# Tuning an antibody Fv against a bacterial HMA domain

A threonine flanked by alanines stands out in this site, offering both a hydroxyl and a methyl group near the end of a helix. It belongs to the target, an HMA domain-containing protein from a Planctomycetota bacterium.

Target sequence: MLRYAVSNLGPETSQGNQEKLLAALRTVEGIKDISLTPAQKEITFNINGPEPKVKVLHAACATAGFTLGNRM

Starting Fv: VH: QVQLQQPGAELVKPGASVKLSCKASGYTFTNLVIHWVKQRPGRGLEWIGRINSAIDVIAYNEKFKSKATLQVDKPSSTAYMQLSSLTSEDSAVYYCAREVYRSGDLFSYWGQGTTLTVSS VL: QAVVTQESALTTSPGETVTLTCRSSTGAFTDGHIVNWVQEKPDHLFTGLIGGDDERIPGVPARFSGSLIGDKAALTITGGQTEDEAIYFCALLHETYLVFGGGTKLTVL

The two are predicted to dock like this:
Amino acid sequence: MLRYAVSNLGPETSQGNQEKLLAALRTVEGIKDISLTPAQKEITFNINGPEPKVKVLHAACATAGFTLGNRM
Amino acid sequence: QVQLQQPGAELVKPGASVKLSCKASGYTFTNLVIHWVKQRPGRGLEWIGRINSAIDVIAYNEKFKSKATLQVDKPSSTAYMQLSSLTSEDSAVYYCAREVYRSGDLFSYWGQGTTLTVSS
Amino acid sequence: QAVVTQESALTTSPGETVTLTCRSSTGAFTDGHIVNWVQEKPDHLFTGLIGGDDERIPGVPARFSGSLIGDKAALTITGGQTEDEAIYFCALLHETYLVFGGGTKLTVL
């Protein structure tokens, strides 16, 4: 299980905006079981194929309006 | 083959609004991510904003947030940018460019640009 | 906010290798940064060259390559050609928004 910070994800993030982040992350090849934890400002997922590059994860988050942070 | 079609020129009066179009072909609208870029002579390129029609998200450069409005008509695979309250500072060439978000390819394909002239 | 700096102009000759650089005011580029390279030829003809993972966009000649050199992003043209005379822009994804460099005018003499 991989875990990344998402600096502008939080308890205040609307359900609609959380669904947009999930939809964007679902487009990333090689990951599954994506979960958002707004209270911790984090995302988690499992690998199902090649591990995605950080750039790809960053681009997916950015297109949904979210900023990918450090790997935990 | 992906193609982006833009009108070549628009002539408008100060104070009016204009709606610039960018028609995508050879691609499905469900993955249409379009950037809009302004170019003035000697001023380089300015990023205006991005619309991701697959997830209905729009992001703007703060400088353009009150000037530009981005839309997509999914059935026609056409992106639009409306510019309001036009002044001579809005005279420029405006490009649309397609992002392929799965690879970080932000500006893979470009339209030919629309030359906007704001003149009395 | 972020300022992206490029050489204003460079001159090369046919067959020579030339490297164009791109630097951000926000610090060094890391493996999480996304830098794209774009070419502008006369009559406002824009073409994507280098995308994510420093890979060529399909159809771009093999003489173009993208890389990180020290704390800069670089576009290298190996064996430059007269048709490579153009303006080259880098674009940086900074958080959720894009910033273009000022562009480098490459002259091939």

All structures and binding effects described here are computed predictions, not measurements. Numbering runs sequentially along each chain. Binder residues are marked heavy or light, and the others are the target's.

That threonine is T63, and it starts out hydrogen-bonded to heavy N52, while heavy R50 bonds to the backbone of neighbouring A62. The light chain lies along the stretch from K53 to F66. Each step makes one substitution in the template, meaning the best design so far.

## Step 1: light D54→W

This CDR-L2 aspartate only grazes target K55. With tryptophan, predicted binding is weaker, and the model cannot place the complex reliably. Trading a negative charge for a bulky ring beside a lysine is a plausible cost.

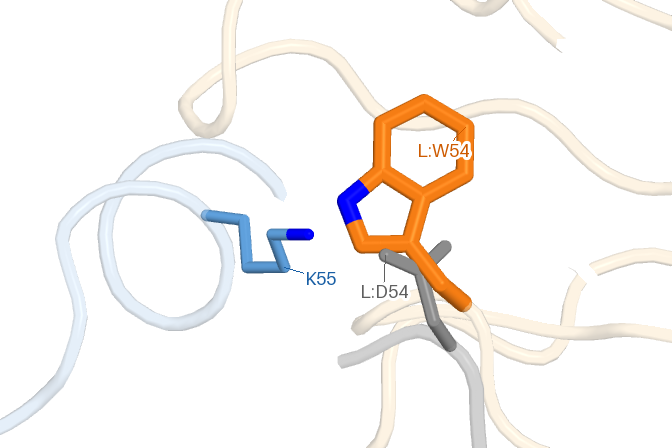
Light D54→W beside target K55, with the old side chain in gray, the new one in orange and the target in blue. The close-ups each come from a single predicted structure, whose polar contacts are dashed; the text counts only contacts that most of the models share.

## Step 2: heavy I55→S

The isoleucine in CDR-H2 rests against target A23, T63 and A64. The serine variant is less likely to bind, by the model. No dependable structure emerges, but a small polar group probably covers these methyl-bearing residues poorly.

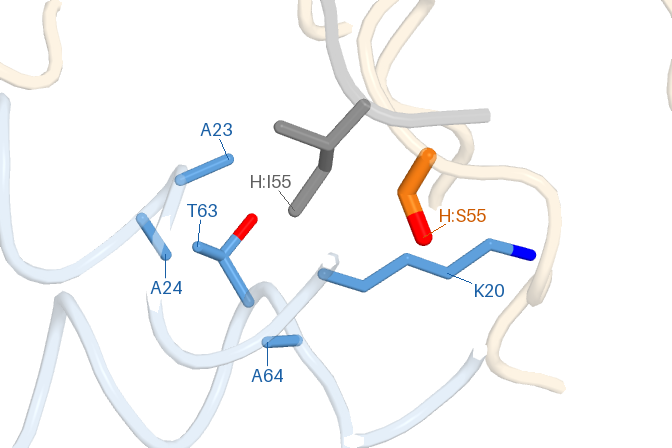
Heavy I55→S laid onto the template's pose, near target A23, T63 and A64.

## Step 3: heavy I55→A

Alanine now replaces the same isoleucine over A23, T63 and A64. Predicted binding weakens, so the starting design remains the template. The pose is again uncertain. Since alanine is nonpolar, lost side-chain volume looks like a better explanation for both results than added polarity.

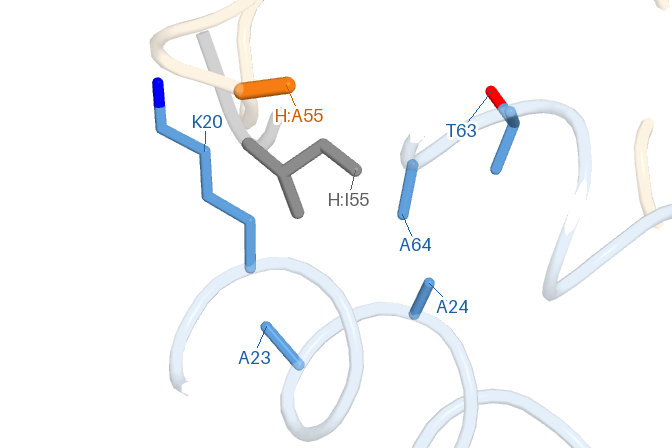
Heavy I55→A laid onto the template's pose, near target A23, T63 and A64.

## Step 4: light T96→I

This CDR-L3 threonine lies against target loop residues G65 and F66. Isoleucine makes predicted binding much stronger, and the variant becomes the template.

The new side chain keeps both contacts and also reaches A62. It shares threonine's branched shape but is longer and wholly nonpolar, which probably suits the junction of helix and loop. The wider interface adjusts too. Heavy N52 settles against T63 and light D31 meets V54, while heavy I55 leaves A23 and T63 and heavy R102 loses its hydrogen bond to the T27 backbone.

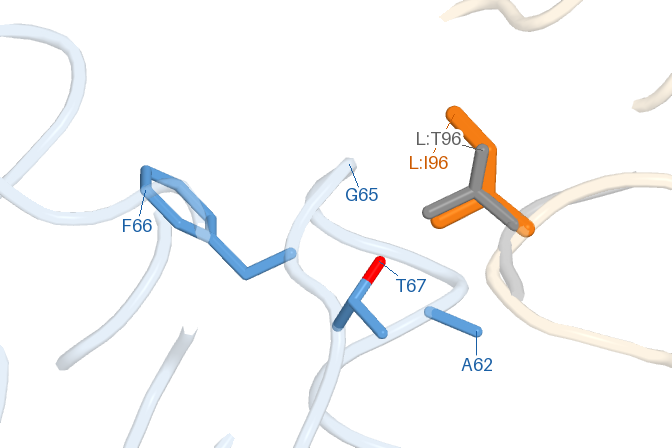
Light T96→I with target A62, G65, F66 and T67.

## Step 5: heavy I55→S

Serine is tried in the new template, where heavy I55 touches K20 and A64. By the model, this design is far less likely to bind. There is no trustworthy pose to inspect, but the isoleucine's bulk seems to matter even though its partners have partly changed.

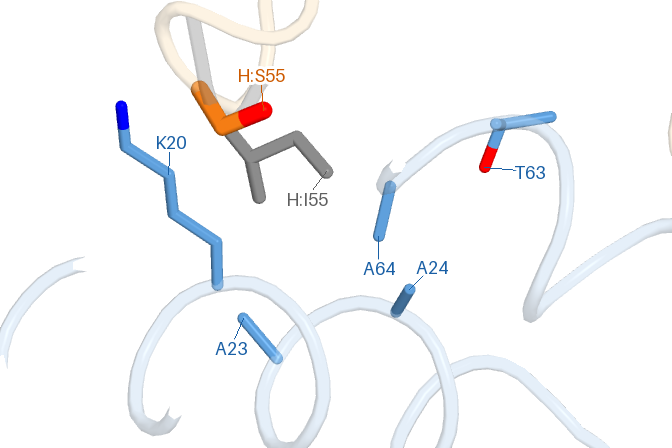
Heavy I55→S overlaid on the template's pose, near target K20 and A64.

## Step 6: heavy R102→S

In the template, this CDR-H3 arginine leans on target T27 and A60. Shortening it to serine leaves predicted binding much weaker. The model settles on no clear arrangement, though serine is presumably too short to reach the surface that arginine covers.

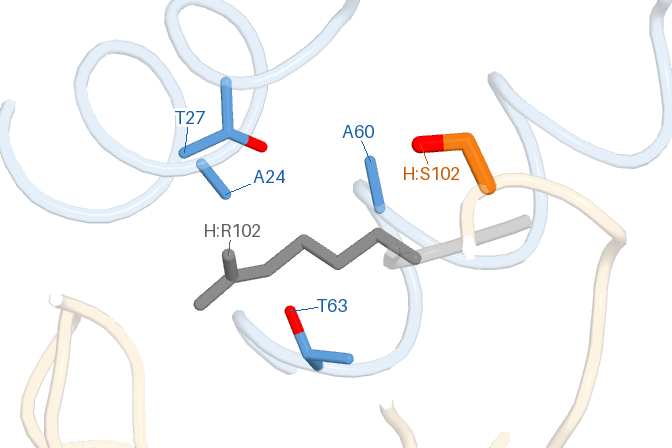
Heavy R102→S overlaid on the template's pose, near target T27 and A60.

## Step 7: heavy R102→E

Glutamate reverses the charge of the arginine lying against T27 and A60. The result is a design much less likely to bind, according to the model.

Glutamate still touches T27 but not A60. Light L93 gains contact with H58, while light D31 leaves V54, and backbone hydrogen bonds from light H33 to K55 and light E95 to H58 disappear. A negative charge near target E29 may be unsettling the fit.

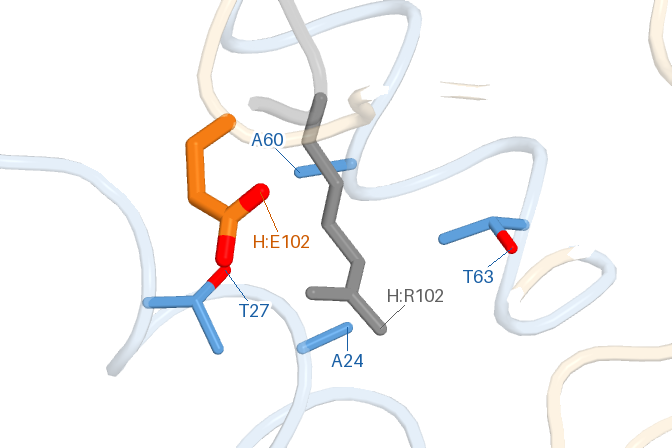
Heavy R102→E with target A24, T27, A60 and T63.

## Step 8: heavy V57→Q

This CDR-H2 valine sits against target K20 and A64. Predicted binding is far weaker with glutamine.

The new residue touches T63 instead. Heavy N52 loses its hold on T63, and heavy R50 its hydrogen bond to the A62 backbone. The longer, polar side chain appears to shift the loop, and new contacts from heavy I55 to A23 and A24 do not compensate.

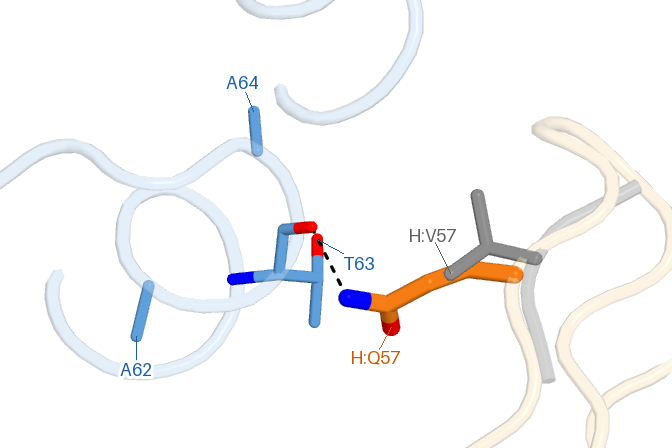
Heavy V57→Q near target A62, T63 and A64, with the old binder laid onto the new pose.

## Step 9: heavy V57→S

Serine takes the valine's place beside K20 and A64. The model rates binding as much less likely and offers no reliable pose. With both a longer and a smaller polar residue faring poorly, the position probably needs a compact hydrocarbon against the alanine and the lysine's aliphatic stem.

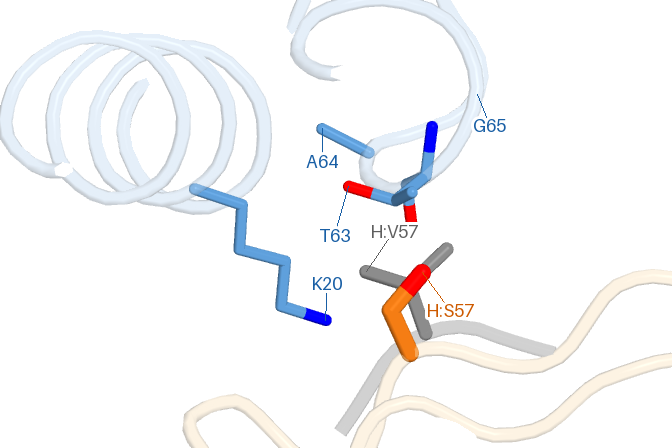
Heavy V57→S laid onto the template's pose, near target K20 and A64.

## Step 10: heavy N52→T

This CDR-H2 asparagine both hydrogen-bonds to T63 and nestles against it. Threonine sharply weakens predicted binding. The resulting geometry is uncertain, but threonine carries its polar group closer to the backbone and may be unable to reproduce the amide's bond.

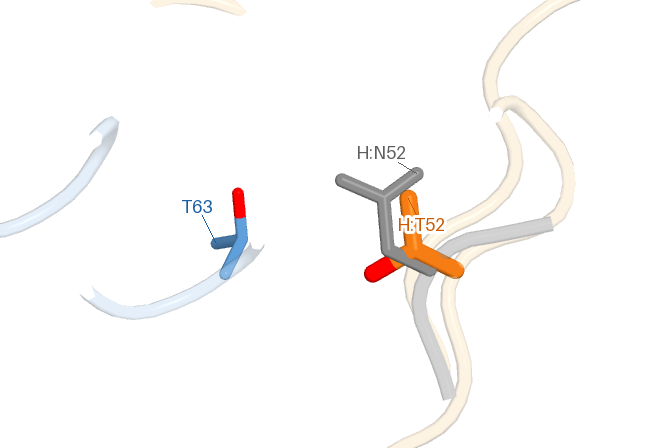
Heavy N52→T laid onto the template's pose, beside target T63.

## Step 11: heavy S103→N

The serine in CDR-H3 makes only glancing contact with target V56. Predicted binding is essentially unchanged with asparagine, and the template stays. The amide merely brushes V56 too, so it seems to fit without adding anything.

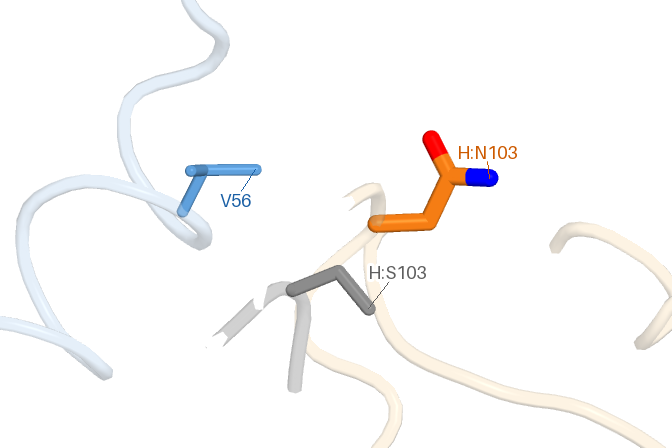
Heavy S103→N beside target V56.

## Step 12: heavy S103→V

Valine replaces the same serine at the edge of V56. This variant is far less likely to bind, by the model.

Valine presses against V56, A59 and A60, but light I34 loses H58 and A59, and heavy N52 fits less closely against T63. Branching right next to the backbone may wedge the target helix away from its other partners, so extra local contact need not help.

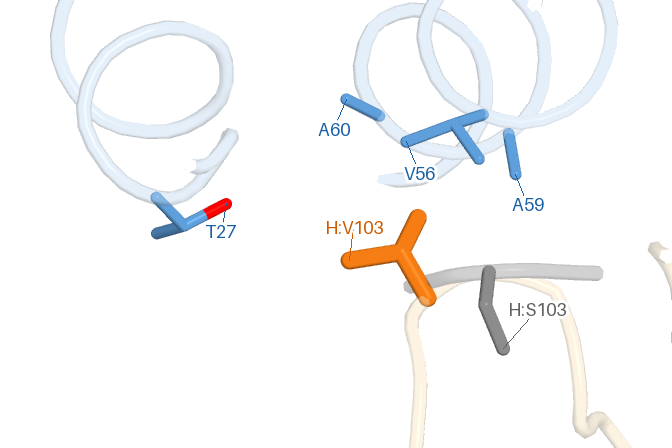
Heavy S103→V with target T27, V56, A59 and A60.

## Step 13: light D31→F

This CDR-L1 aspartate contacts target V54. The model finds the phenylalanine variant about as likely to bind, and it is not kept. The ring retains V54 and extends to G69 and N70, while heavy Y101 picks up A59. These added contacts bring no evident benefit, perhaps because the ring lies at the exposed rim.

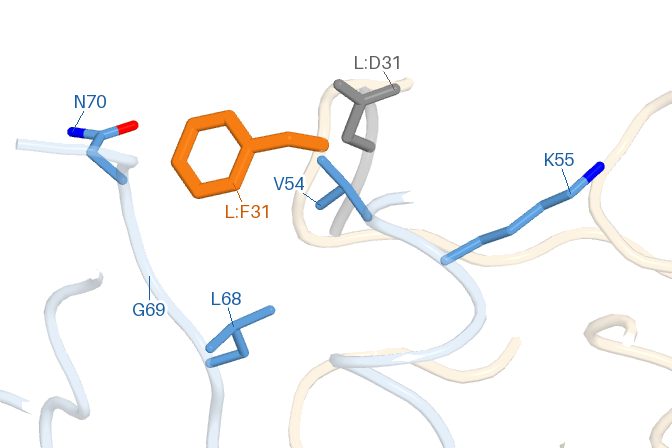
Light D31→F with target V54, G69 and N70.

## Step 14: light I34→V

The isoleucine in CDR-L1 lies across target K55, H58 and A59. Trimming it to valine gives stronger predicted binding, and this design becomes the template.

Valine keeps K55 and H58 but gives up A59, and light L93 now reaches H58 and A59. Light D31 loses V54, and light H33 its backbone hydrogen bond to K55. One carbon fewer plausibly lets the helix sit closer to CDR-L3.

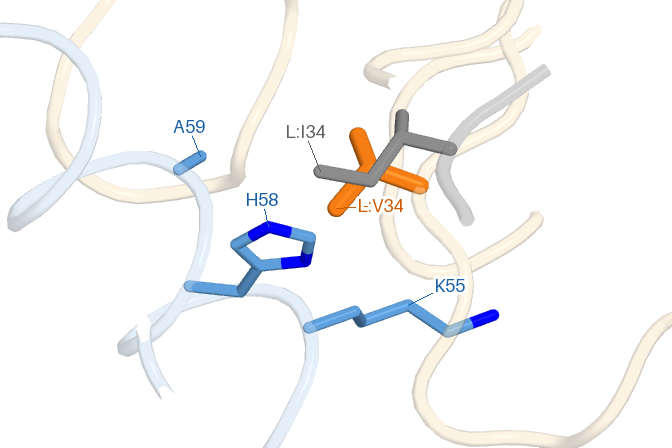
Light I34→V with target K55, H58 and A59.

## Step 15: heavy R102→H

In this template, the arginine forms a salt bridge with target E29. Predicted binding holds about level with histidine, so arginine stays. The ring lies against T27 and hydrogen-bonds to its backbone, apparently offsetting the lost bridge. Unlike serine or glutamate, histidine offers both bulk and a hydrogen-bond donor.

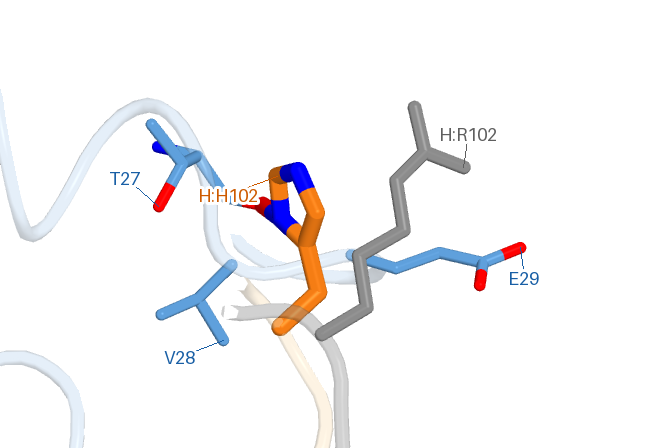
Heavy R102→H with target T27, V28 and E29.

## Step 16: heavy V33→F

This CDR-H1 valine is only just in reach of T63. With phenylalanine, the model makes binding much less likely.

The ring contacts T63 directly, while heavy N52 loses both its hydrogen bond and its close fit there, and heavy I55 leaves A64. It probably crowds out the asparagine, a cost that new backbone hydrogen bonds to K20 and K55 do not repay.

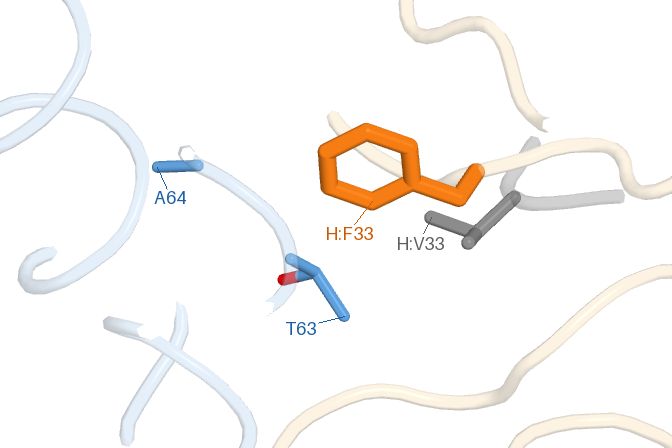
Heavy V33→F with target T63 and A64.

## Step 17: light G52→Y

This CDR-L2 glycine makes a backbone hydrogen bond to target K55. Much weaker predicted binding follows the change to tyrosine. The ring touches A59, and the bond to K55 is gone. The loop may need glycine's small size or flexibility to bring its backbone up to the lysine.

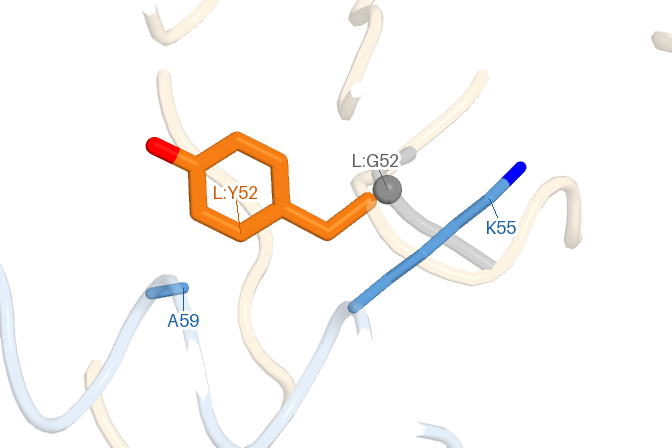
Light G52→Y with target K55 and A59.

## Step 18: heavy S103→F

Phenylalanine replaces the serine that skims V56. Predicted binding stays about the same, and the template is retained. The ring hardly engages V56, although heavy Y101 gains a hydrogen bond to T27 and contact with A59. That so large a residue is tolerated suggests valine's problem is shape, though the two are tested in different templates.

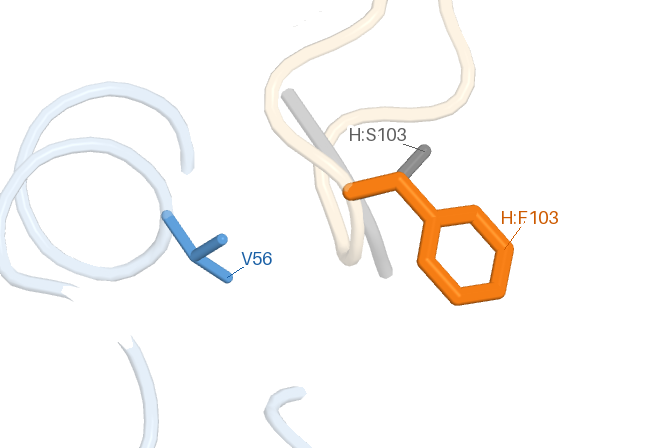
Heavy S103→F beside target V56.

## The resulting design and what the target wants

The best design carries light I34→V/T96→I. Its predicted binding is much stronger than that of the starting Fv, and its interface is modelled with confidence.

Final sequence: VH: QVQLQQPGAELVKPGASVKLSCKASGYTFTNLVIHWVKQRPGRGLEWIGRINSAIDVIAYNEKFKSKATLQVDKPSSTAYMQLSSLTSEDSAVYYCAREVYRSGDLFSYWGQGTTLTVSS VL: QAVVTQESALTTSPGETVTLTCRSSTGAFTDGHVVNWVQEKPDHLFTGLIGGDDERIPGVPARFSGSLIGDKAALTITGGQTEDEAIYFCALLHEIYLVFGGGTKLTVL

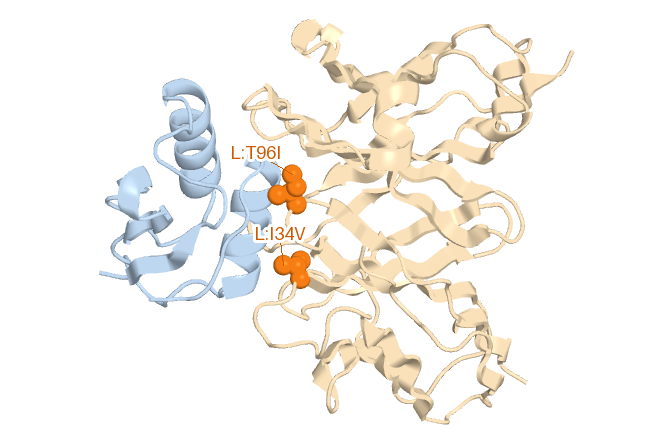
The whole final complex, with the target in pale blue, the binder in pale orange and the side chains changed from the start as orange spheres.

On the light chain, the predictions favor carefully sized aliphatic side chains: light I96 against A62, G65 and F66, and light V34 against K55 and H58, next to light L93. They also favor keeping light G52 and light D54, which in the final model meet K55 through a backbone hydrogen bond and a salt bridge, respectively.

On the heavy chain, they favor the amide of heavy N52 on T63, with the branched hydrocarbons of heavy I55 and heavy V57 covering K20 and A64. Heavy position 102 suits a sizeable hydrogen-bond donor, arginine or histidine, near T27 and E29.

By the model, the things to avoid are small residues at heavy 55, polar ones at heavy 57, threonine at heavy 52, serine or glutamate at heavy 102, valine at heavy 103, and large rings at heavy 33, light 52 or light 54. Phenylalanine is tolerated at light 31 and heavy 103 without a predicted gain. Throughout, the predictions favor preserving the hydrogen bonds around A62 and T63 over adding contact at their expense.